Interviewer: The target is Cupin 2 conserved barrel domain protein: MDDVQVSAWKALPVVEPAPGMARRLMSGKQAMLAWFEFEPGARVPWHRHENEQFTYVLQGRLRLRIGEEPSREVVLAAGDVVCIPANVPHEAEALEATVSLDVFSPPRQDWLS

The starting minibinder is: NNLARFSLRQQIRIVKRRLRRALAQGAGADPARVRRLQRLLSDLQRRLYARGEYDDVDDIPPPR

Predicted structure:
Amino acid sequence: MDDVQVSAWKALPVVEPAPGMARRLMSGKQAMLAWFEFEPGARVPWHRHENEQFTYVLQGRLRLRIGEEPSREVVLAAGDVVCIPANVPHEAEALEATVSLDVFSPPRQDWLS
Amino acid sequence: NNLARFSLRQQIRIVKRRLRRALAQGAGADPARVRRLQRLLSDLQRRLYARGEYDDVDDIPPPR
Repeated sequence: MDDVQVSAWKALPVVEPAPGMARRLMSGKQAMLAWFEFEPGARVPWHRHENEQFTYVLQGRLRLRIGEEPSREVVLAAGDVVCIPANVPHEAEALEATVSLDVFSPPRQDWLS
Repeated sequence: NNLARFSLRQQIRIVKRRLRRALAQGAGADPARVRRLQRLLSDLQRRLYARGEYDDVDDIPPPR
């Protein structure tokens, strides 16, 4: 029987990967949820990973550049969602205070210790 | 300033090292410096990608 996990975002450990960015995680075996809070101007540099990613913005405005030629720029506001396929590079910038929920499949192993 | 003398891949490696060091200062990290380095790294990596040369070694470092 796989373990059932029940919690609330505010009860989960917080990590600050860079100034102005807070991250909380809940990971199963096949997928991971990541709760992000960004101050205005916080950035995630251009990168890629094997994980398919969904980003759902709950609050604020998040600008993404997504690796196409030419690269595609989109701004996600509250209620907007994107699927970034595996290995597609992307970057992000919070245009205002932003809360997003990301889903990764498989889980980001580099975030699990 | 001397970054322009290096190849694009070398510039990325240098900037990644500088960013890692800036983030390693934890709560003492200078947000303006971190954001400047993040912006520079993104620009360089996007340029490498546009040339068809981007690969696994260009991933950002894990957070601390």

All structures and outcomes here are computed predictions, not measurements.

Would changing the binder's arginine 46 to threonine and isoleucine 60 to histidine mature its affinity?

Designer: No, predicted affinity erodes sharply. Binder Arg46, on helix 2, lies against target Trp46 and Arg65 and forms a salt bridge with target Glu91, which short, neutral threonine cannot replace. Binder Ile60 has no steady contact, so I suspect position 46, though the variant cannot be placed reliably.

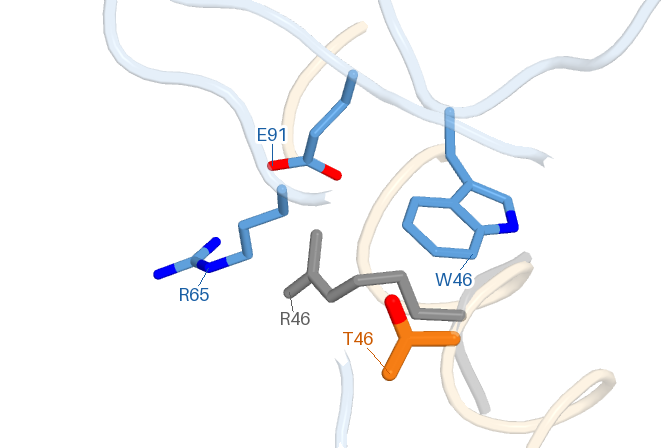
Arginine 46 to threonine near target Trp46, Arg65 and Glu91, with the old side chain gray, the new orange and target residues blue. Each close-up shows one of several predicted models, with close polar atoms joined by dashes; the text goes by what most predictions agree on, which may be fewer bonds.

Interviewer: What happens to the starting design's binding with leucine 41 to valine and arginine 46 to lysine?

Designer: It likely goes far down, with no dependable pose. Binder Leu41 rests on target Pro45, which valine may not reach. Lysine keeps the charge but lacks arginine's flat, hydrogen-bonding tip. Either loss could be responsible.

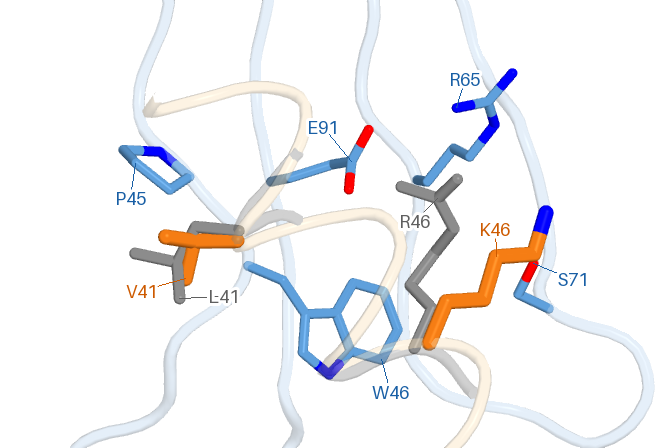
Leucine 41 to valine and arginine 46 to lysine, near target Pro45, Trp46 and Glu91.

Interviewer: Is the binder improved by proline 31 to valine and arginine 39 to methionine?

Designer: It appears not; predicted binding worsens. Binder Pro31 touches target Pro19, while binder Arg39 sits against the like-charged target Arg43. Methionine should ease that repulsion, so losing proline's rigidity may be the cost, but the new contacts are uncertain.

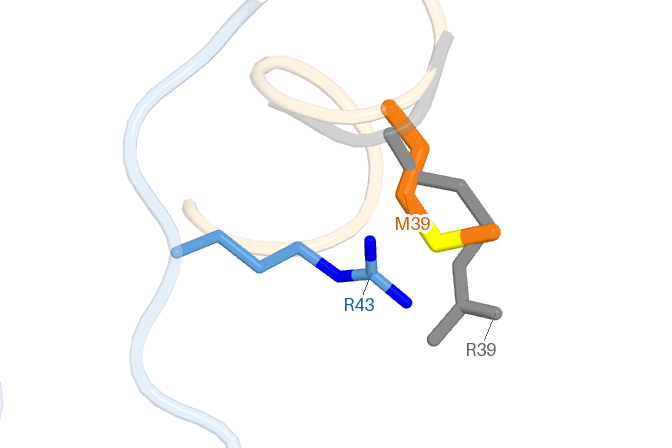
Arginine 39 to methionine, beside target Arg43.

Interviewer: Arginine 46 to valine with tyrosine 49 to asparagine: keep or toss?

Designer: Toss; modelled binding worsens greatly, and no clear pose emerges. Binder Tyr49 lies against target Trp46, Gly67 and Pro89, hydrogen bonding to that glycine's backbone. The pair probably sacrifices both aromatic packing and a salt bridge.

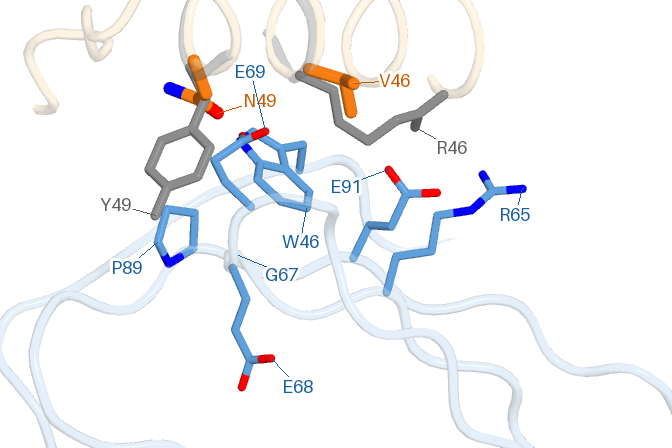
Arginine 46 to valine and tyrosine 49 to asparagine, near target Trp46, Pro89 and Glu91.

Interviewer: Do leucine 23 to phenylalanine and arginine 35 to lysine make a better or worse binder?

Designer: A far worse one, by prediction. Binder Leu23, on helix 1, touches target Ala18, and binder Arg35 hydrogen bonds to target Pro40's backbone. Lysine might lose that bond, or phenylalanine might crowd its site; this round cannot separate them.

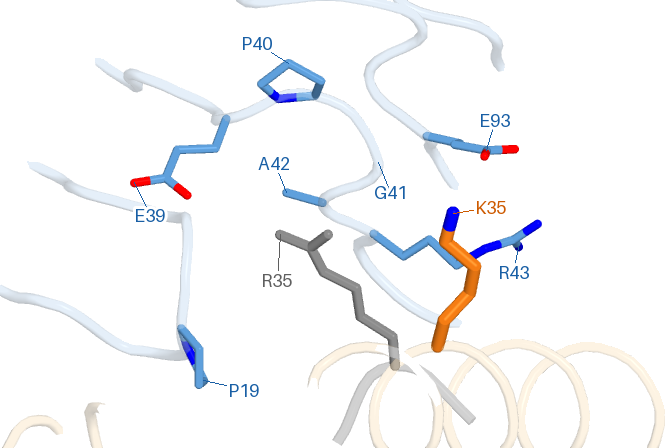
Arginine 35 to lysine, near target Pro40, Gly41 and Arg43.

Interviewer: Would serine 42 to alanine and tyrosine 49 to tryptophan compromise the binder's hold?

Designer: Yes, likely severely. Binder Ser42 hydrogen bonds to target Glu91 and the backbone of target Trp46. Alanine lacks the hydroxyl, and tryptophan may be too bulky for tyrosine's place, though there is no trustworthy pose to check.

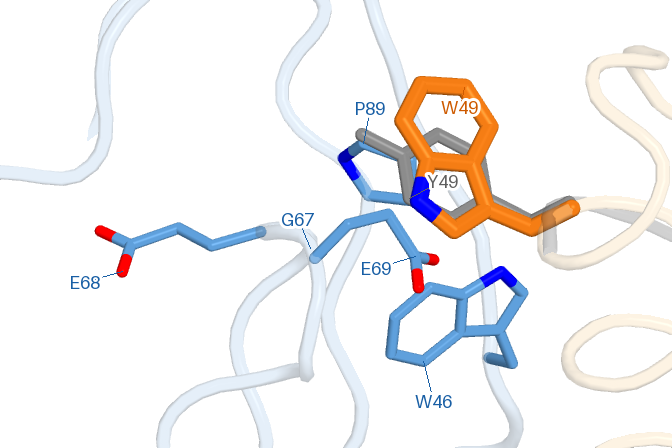
Tyrosine 49 to tryptophan, near target Trp46, Gly67 and Pro89.

Interviewer: Would glutamine 45 to arginine and arginine 64 to methionine count as affinity-maturing?

Designer: Yes, predicted affinity matures, making this the best design so far. Binder Arg45 keeps glutamine's contact with target Trp46 and adds a hydrogen bond to its backbone. At the binder's tail, Arg64 only grazes target Val15, whereas Met64 nestles against target Phe36, Phe38 and Val44, with backbone hydrogen bonds to target His47 and Arg108. That greasy patch plausibly suits a flexible, uncharged side chain.

The pose also shifts: binder Arg35 gains packing against target Arg43, and binder Tyr49 leaves target Gly67. Both substitutions carry forward, their separate contributions unknown.

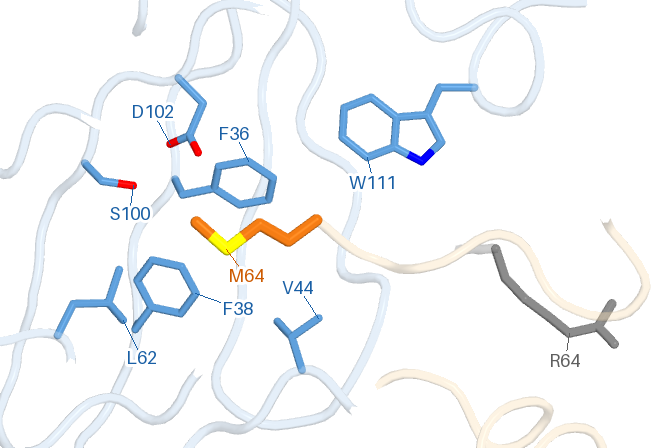
Arginine 64 to methionine, near target Phe36, Phe38 and Val44.

Interviewer: What happens to that design's binding with leucine 23 to methionine and leucine 41 to tyrosine?

Designer: It likely falls steeply. These binder leucines cover target Ala18 and Pro45, respectively. Their replacements cannot be located confidently, but tyrosine's large ring may fit poorly against the proline.

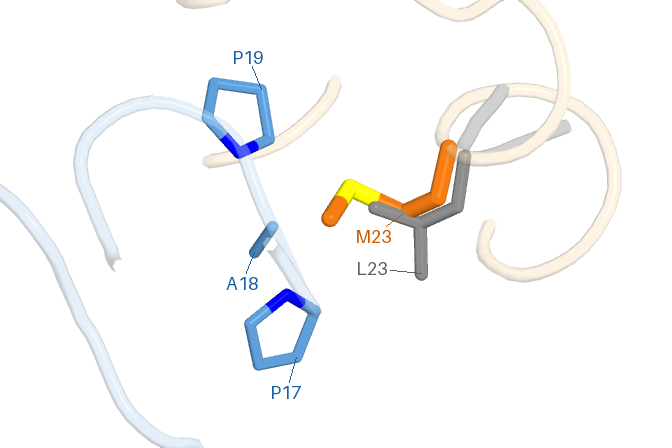
Leucine 23 to methionine, near target Pro17, Ala18 and Pro19.

Interviewer: Is the binder improved by arginine 45 to tyrosine and proline 62 to lysine?

Designer: It appears not; computed binding is far worse, and the pose is unresolved. Tyrosine probably forfeits arginine's bond to target Trp46's backbone. Binder Pro62 leans on target His47, and lysine could loosen the tail while bringing positive charge near target Arg108.

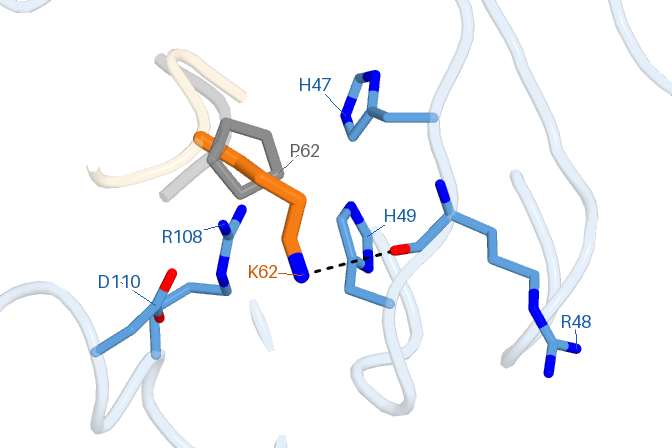
Proline 62 to lysine, near target His47, Arg108 and Asp110.

Interviewer: Alanine 29 to isoleucine with tyrosine 49 to leucine: keep or toss?

Designer: Toss; expected binding drops heavily. Binder Ala29, in a loop, only brushes target Pro19, while binder Tyr49 now meets target Trp46, His47 and Pro89. With no reliable pose, my guess is that leucine cannot replace the ring's broad face.

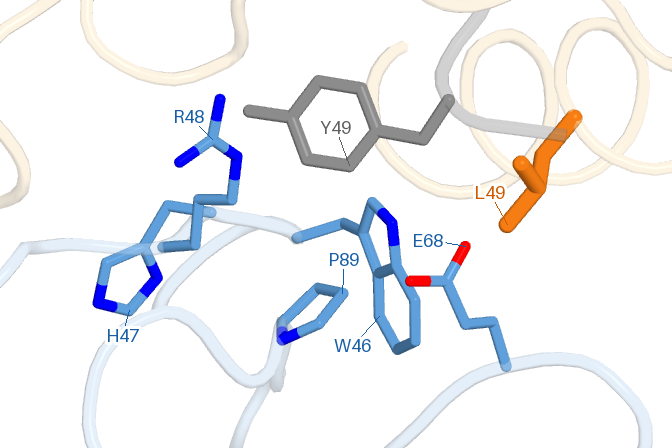
Tyrosine 49 to leucine, near target Trp46, His47 and Pro89.

Interviewer: Could you assess whether leucine 23 to glutamate and glutamine 38 to glutamate make a better or worse binder?

Designer: A much worse binder is predicted. One charge would face nonpolar target Ala18. The other replaces binder Gln38, which touches target Pro45 and hydrogen bonds to target Arg43's backbone. Glutamate lacks glutamine's hydrogen-bond donor, which may matter despite the positive charge nearby.

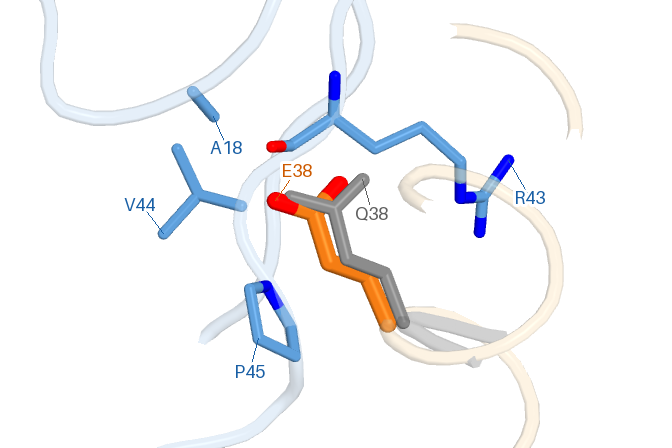
Glutamine 38 to glutamate, near target Arg43, Val44 and Pro45.

Interviewer: Would leucine 23 to phenylalanine and isoleucine 60 to methionine compromise the hold?

Designer: Unlikely; the modelled hold tightens greatly, and both join the best design so far. Where binder Leu23 reaches only target Ala18, phenylalanine also covers target Pro19, and aromatic rings pair well with proline. Binder Pro31 leaves that proline, while binder Pro63 gains target Ala18.

Neither residue at binder position 60 makes steady contact, although an indirect effect is possible. Phenylalanine's earlier setback may therefore reflect the accompanying lysine or the earlier pose.

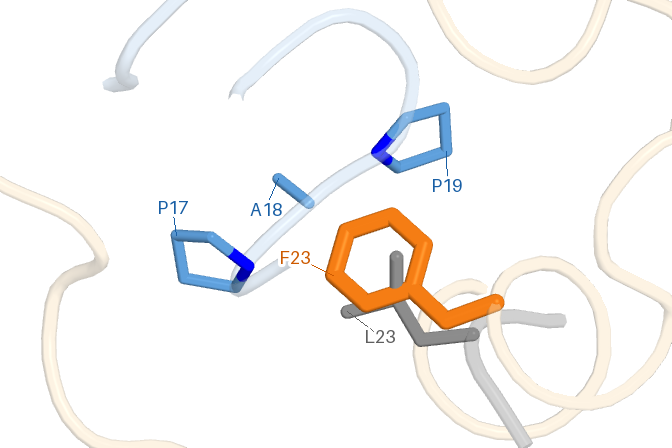
Leucine 23 to phenylalanine, near target Pro17, Ala18 and Pro19.

Interviewer: Would serine 42 to isoleucine and proline 62 to tyrosine mature affinity?

Designer: No, computed affinity erodes badly, leaving the placement uncertain. Isoleucine cannot reproduce serine's side-chain hydrogen bonding near target Trp46 and Glu91. Binder Pro62 now makes backbone hydrogen bonds with target Arg108 and Trp111, which may depend on proline's constrained shape.

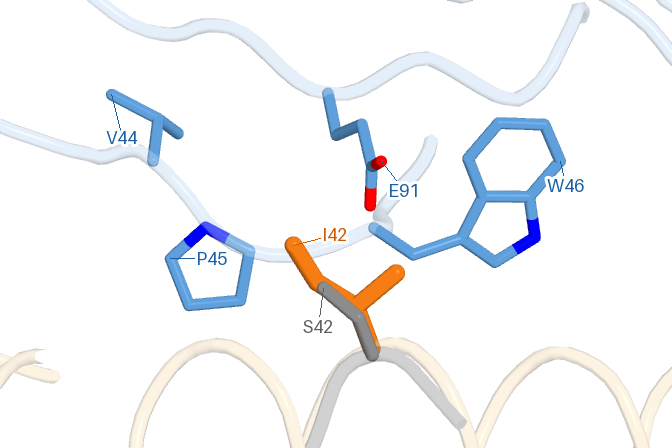
Serine 42 to isoleucine, near target Pro45, Trp46 and Glu91.

Interviewer: What happens to binding with arginine 46 to alanine and proline 63 to asparagine?

Designer: It likely plunges, with no settled pose. Alanine removes the salt bridge to target Glu91. Binder Pro63 fits among target Pro17, Ala18, Met21 and Val44, a nonpolar setting that probably disfavors asparagine.

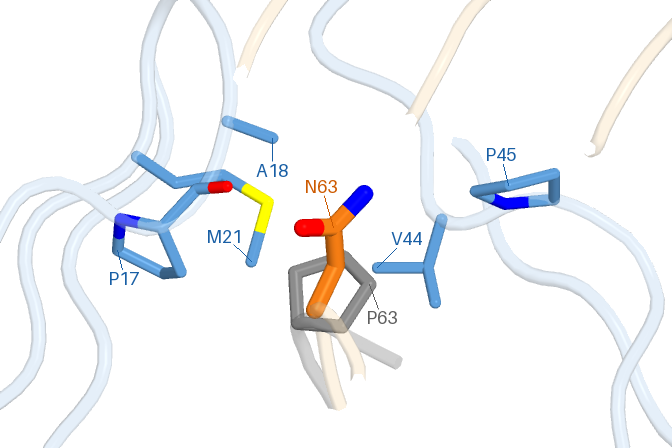
Proline 63 to asparagine, near target Pro17, Ala18, Met21 and Val44.

Interviewer: Is the binder improved by tyrosine 49 to arginine and tyrosine 54 to proline?

Designer: It appears not; predicted binding worsens drastically. Both binder tyrosines lie against target Arg48, and Tyr49 also spans target Trp46, His47 and Pro89. Removing both rings and adding a like charge could undo that packing.

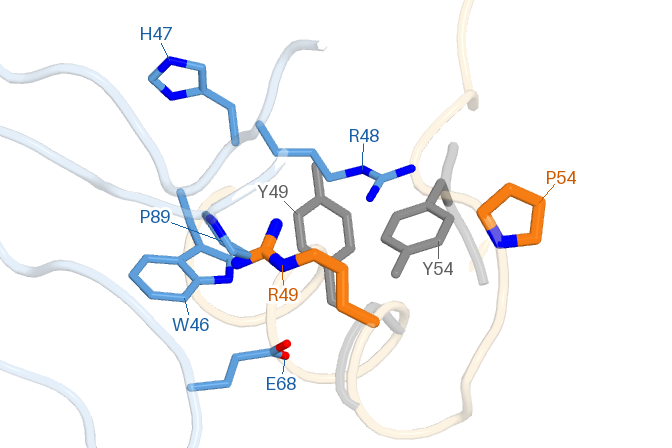
Tyrosine 49 to arginine and tyrosine 54 to proline, near target Trp46, Arg48 and Pro89.

Interviewer: Phenylalanine 23 to leucine with arginine 45 to glutamine: keep or toss?

Designer: Toss; modelled binding is far weaker. Leucine keeps target Ala18 but loses target Pro19, which binder Pro31 touches again. Glutamine still meets target Trp46, without the backbone bond. The binder's two methionines apparently cannot sustain the gain alone.

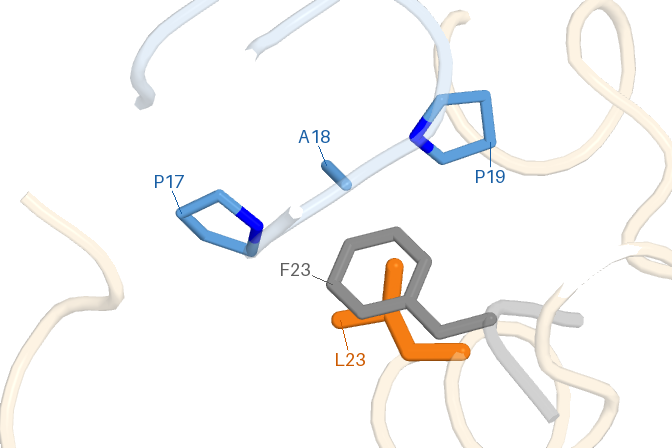
Phenylalanine 23 to leucine, near target Pro17, Ala18 and Pro19.

Interviewer: Do arginine 35 to histidine and arginine 39 to glutamate make a better or worse binder?

Designer: Neither; predicted binding stays comparable, so these substitutions are not retained. Binder Glu39 replaces a like-charge pairing with a salt bridge to target Arg43. Binder His35 hydrogen bonds to that same residue but gives up arginine's bond to target Gly41's backbone, and binder Gln38 loses its packing against target Arg43. Gains and losses may cancel.

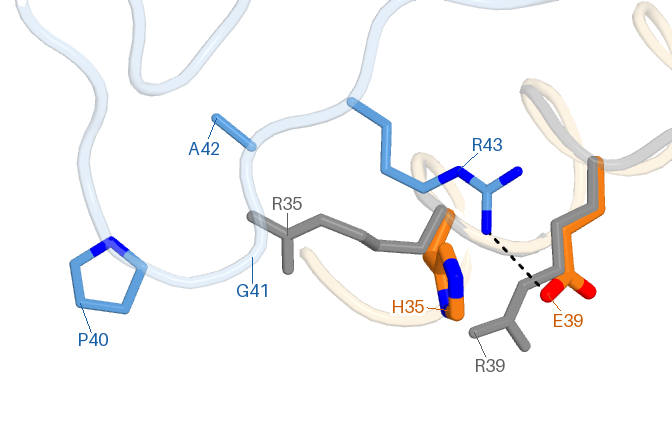
Arginine 35 to histidine and arginine 39 to glutamate, near target Gly41 and Arg43.

Interviewer: Which design is best overall?

Designer: The one carrying leucine 23 to phenylalanine, glutamine 45 to arginine, isoleucine 60 to methionine and arginine 64 to methionine. It is predicted to bind far better than the start, with a confidently modelled interface.

Its sequence is: NNLARFSLRQQIRIVKRRLRRAFAQGAGADPARVRRLQRLLSDLRRRLYARGEYDDVDDMPPPM

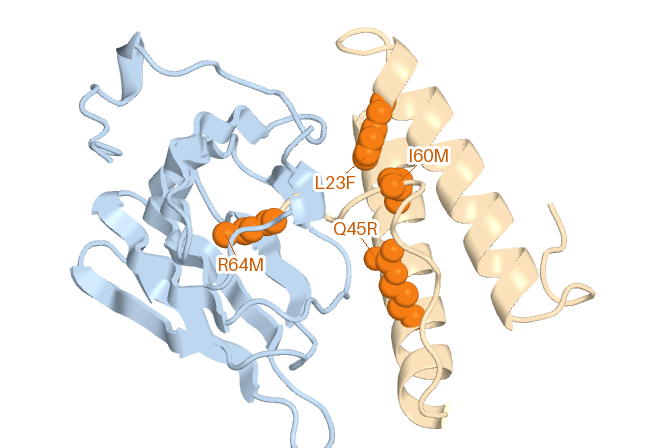
The whole final complex, with the target pale blue, the binder pale orange and side chains differing from the start as orange spheres.

Interviewer: What does this target want from a binder?

Designer: Substitutions come in pairs here, so individual preferences are inferences. Along the binder's helix 2, the predictions favor hydrogen bonds to the target backbone from Gln38, small Ser42 and long Arg45. They also favor binder Leu41 against target Pro45, and binder Arg46 paired with target Glu91.

Aromatic rings appear to suit the flanks: binder Phe23 over target Ala18 and Pro19, and binder Tyr49 and Tyr54 around target Arg48. In the binder's tail, the predictions favor rigid Pro62 and Pro63, then nonpolar Met64 against target Phe36, Phe38 and Val44.

Binder positions 35 and 39 tolerate at least one joint change, though the added salt bridge brings no predicted gain. The predictions argue against putting charge on nonpolar contacts, replacing the tail's contacting prolines or the interface tyrosines, and assuming that a similar side chain, such as lysine for arginine, is a safe substitute.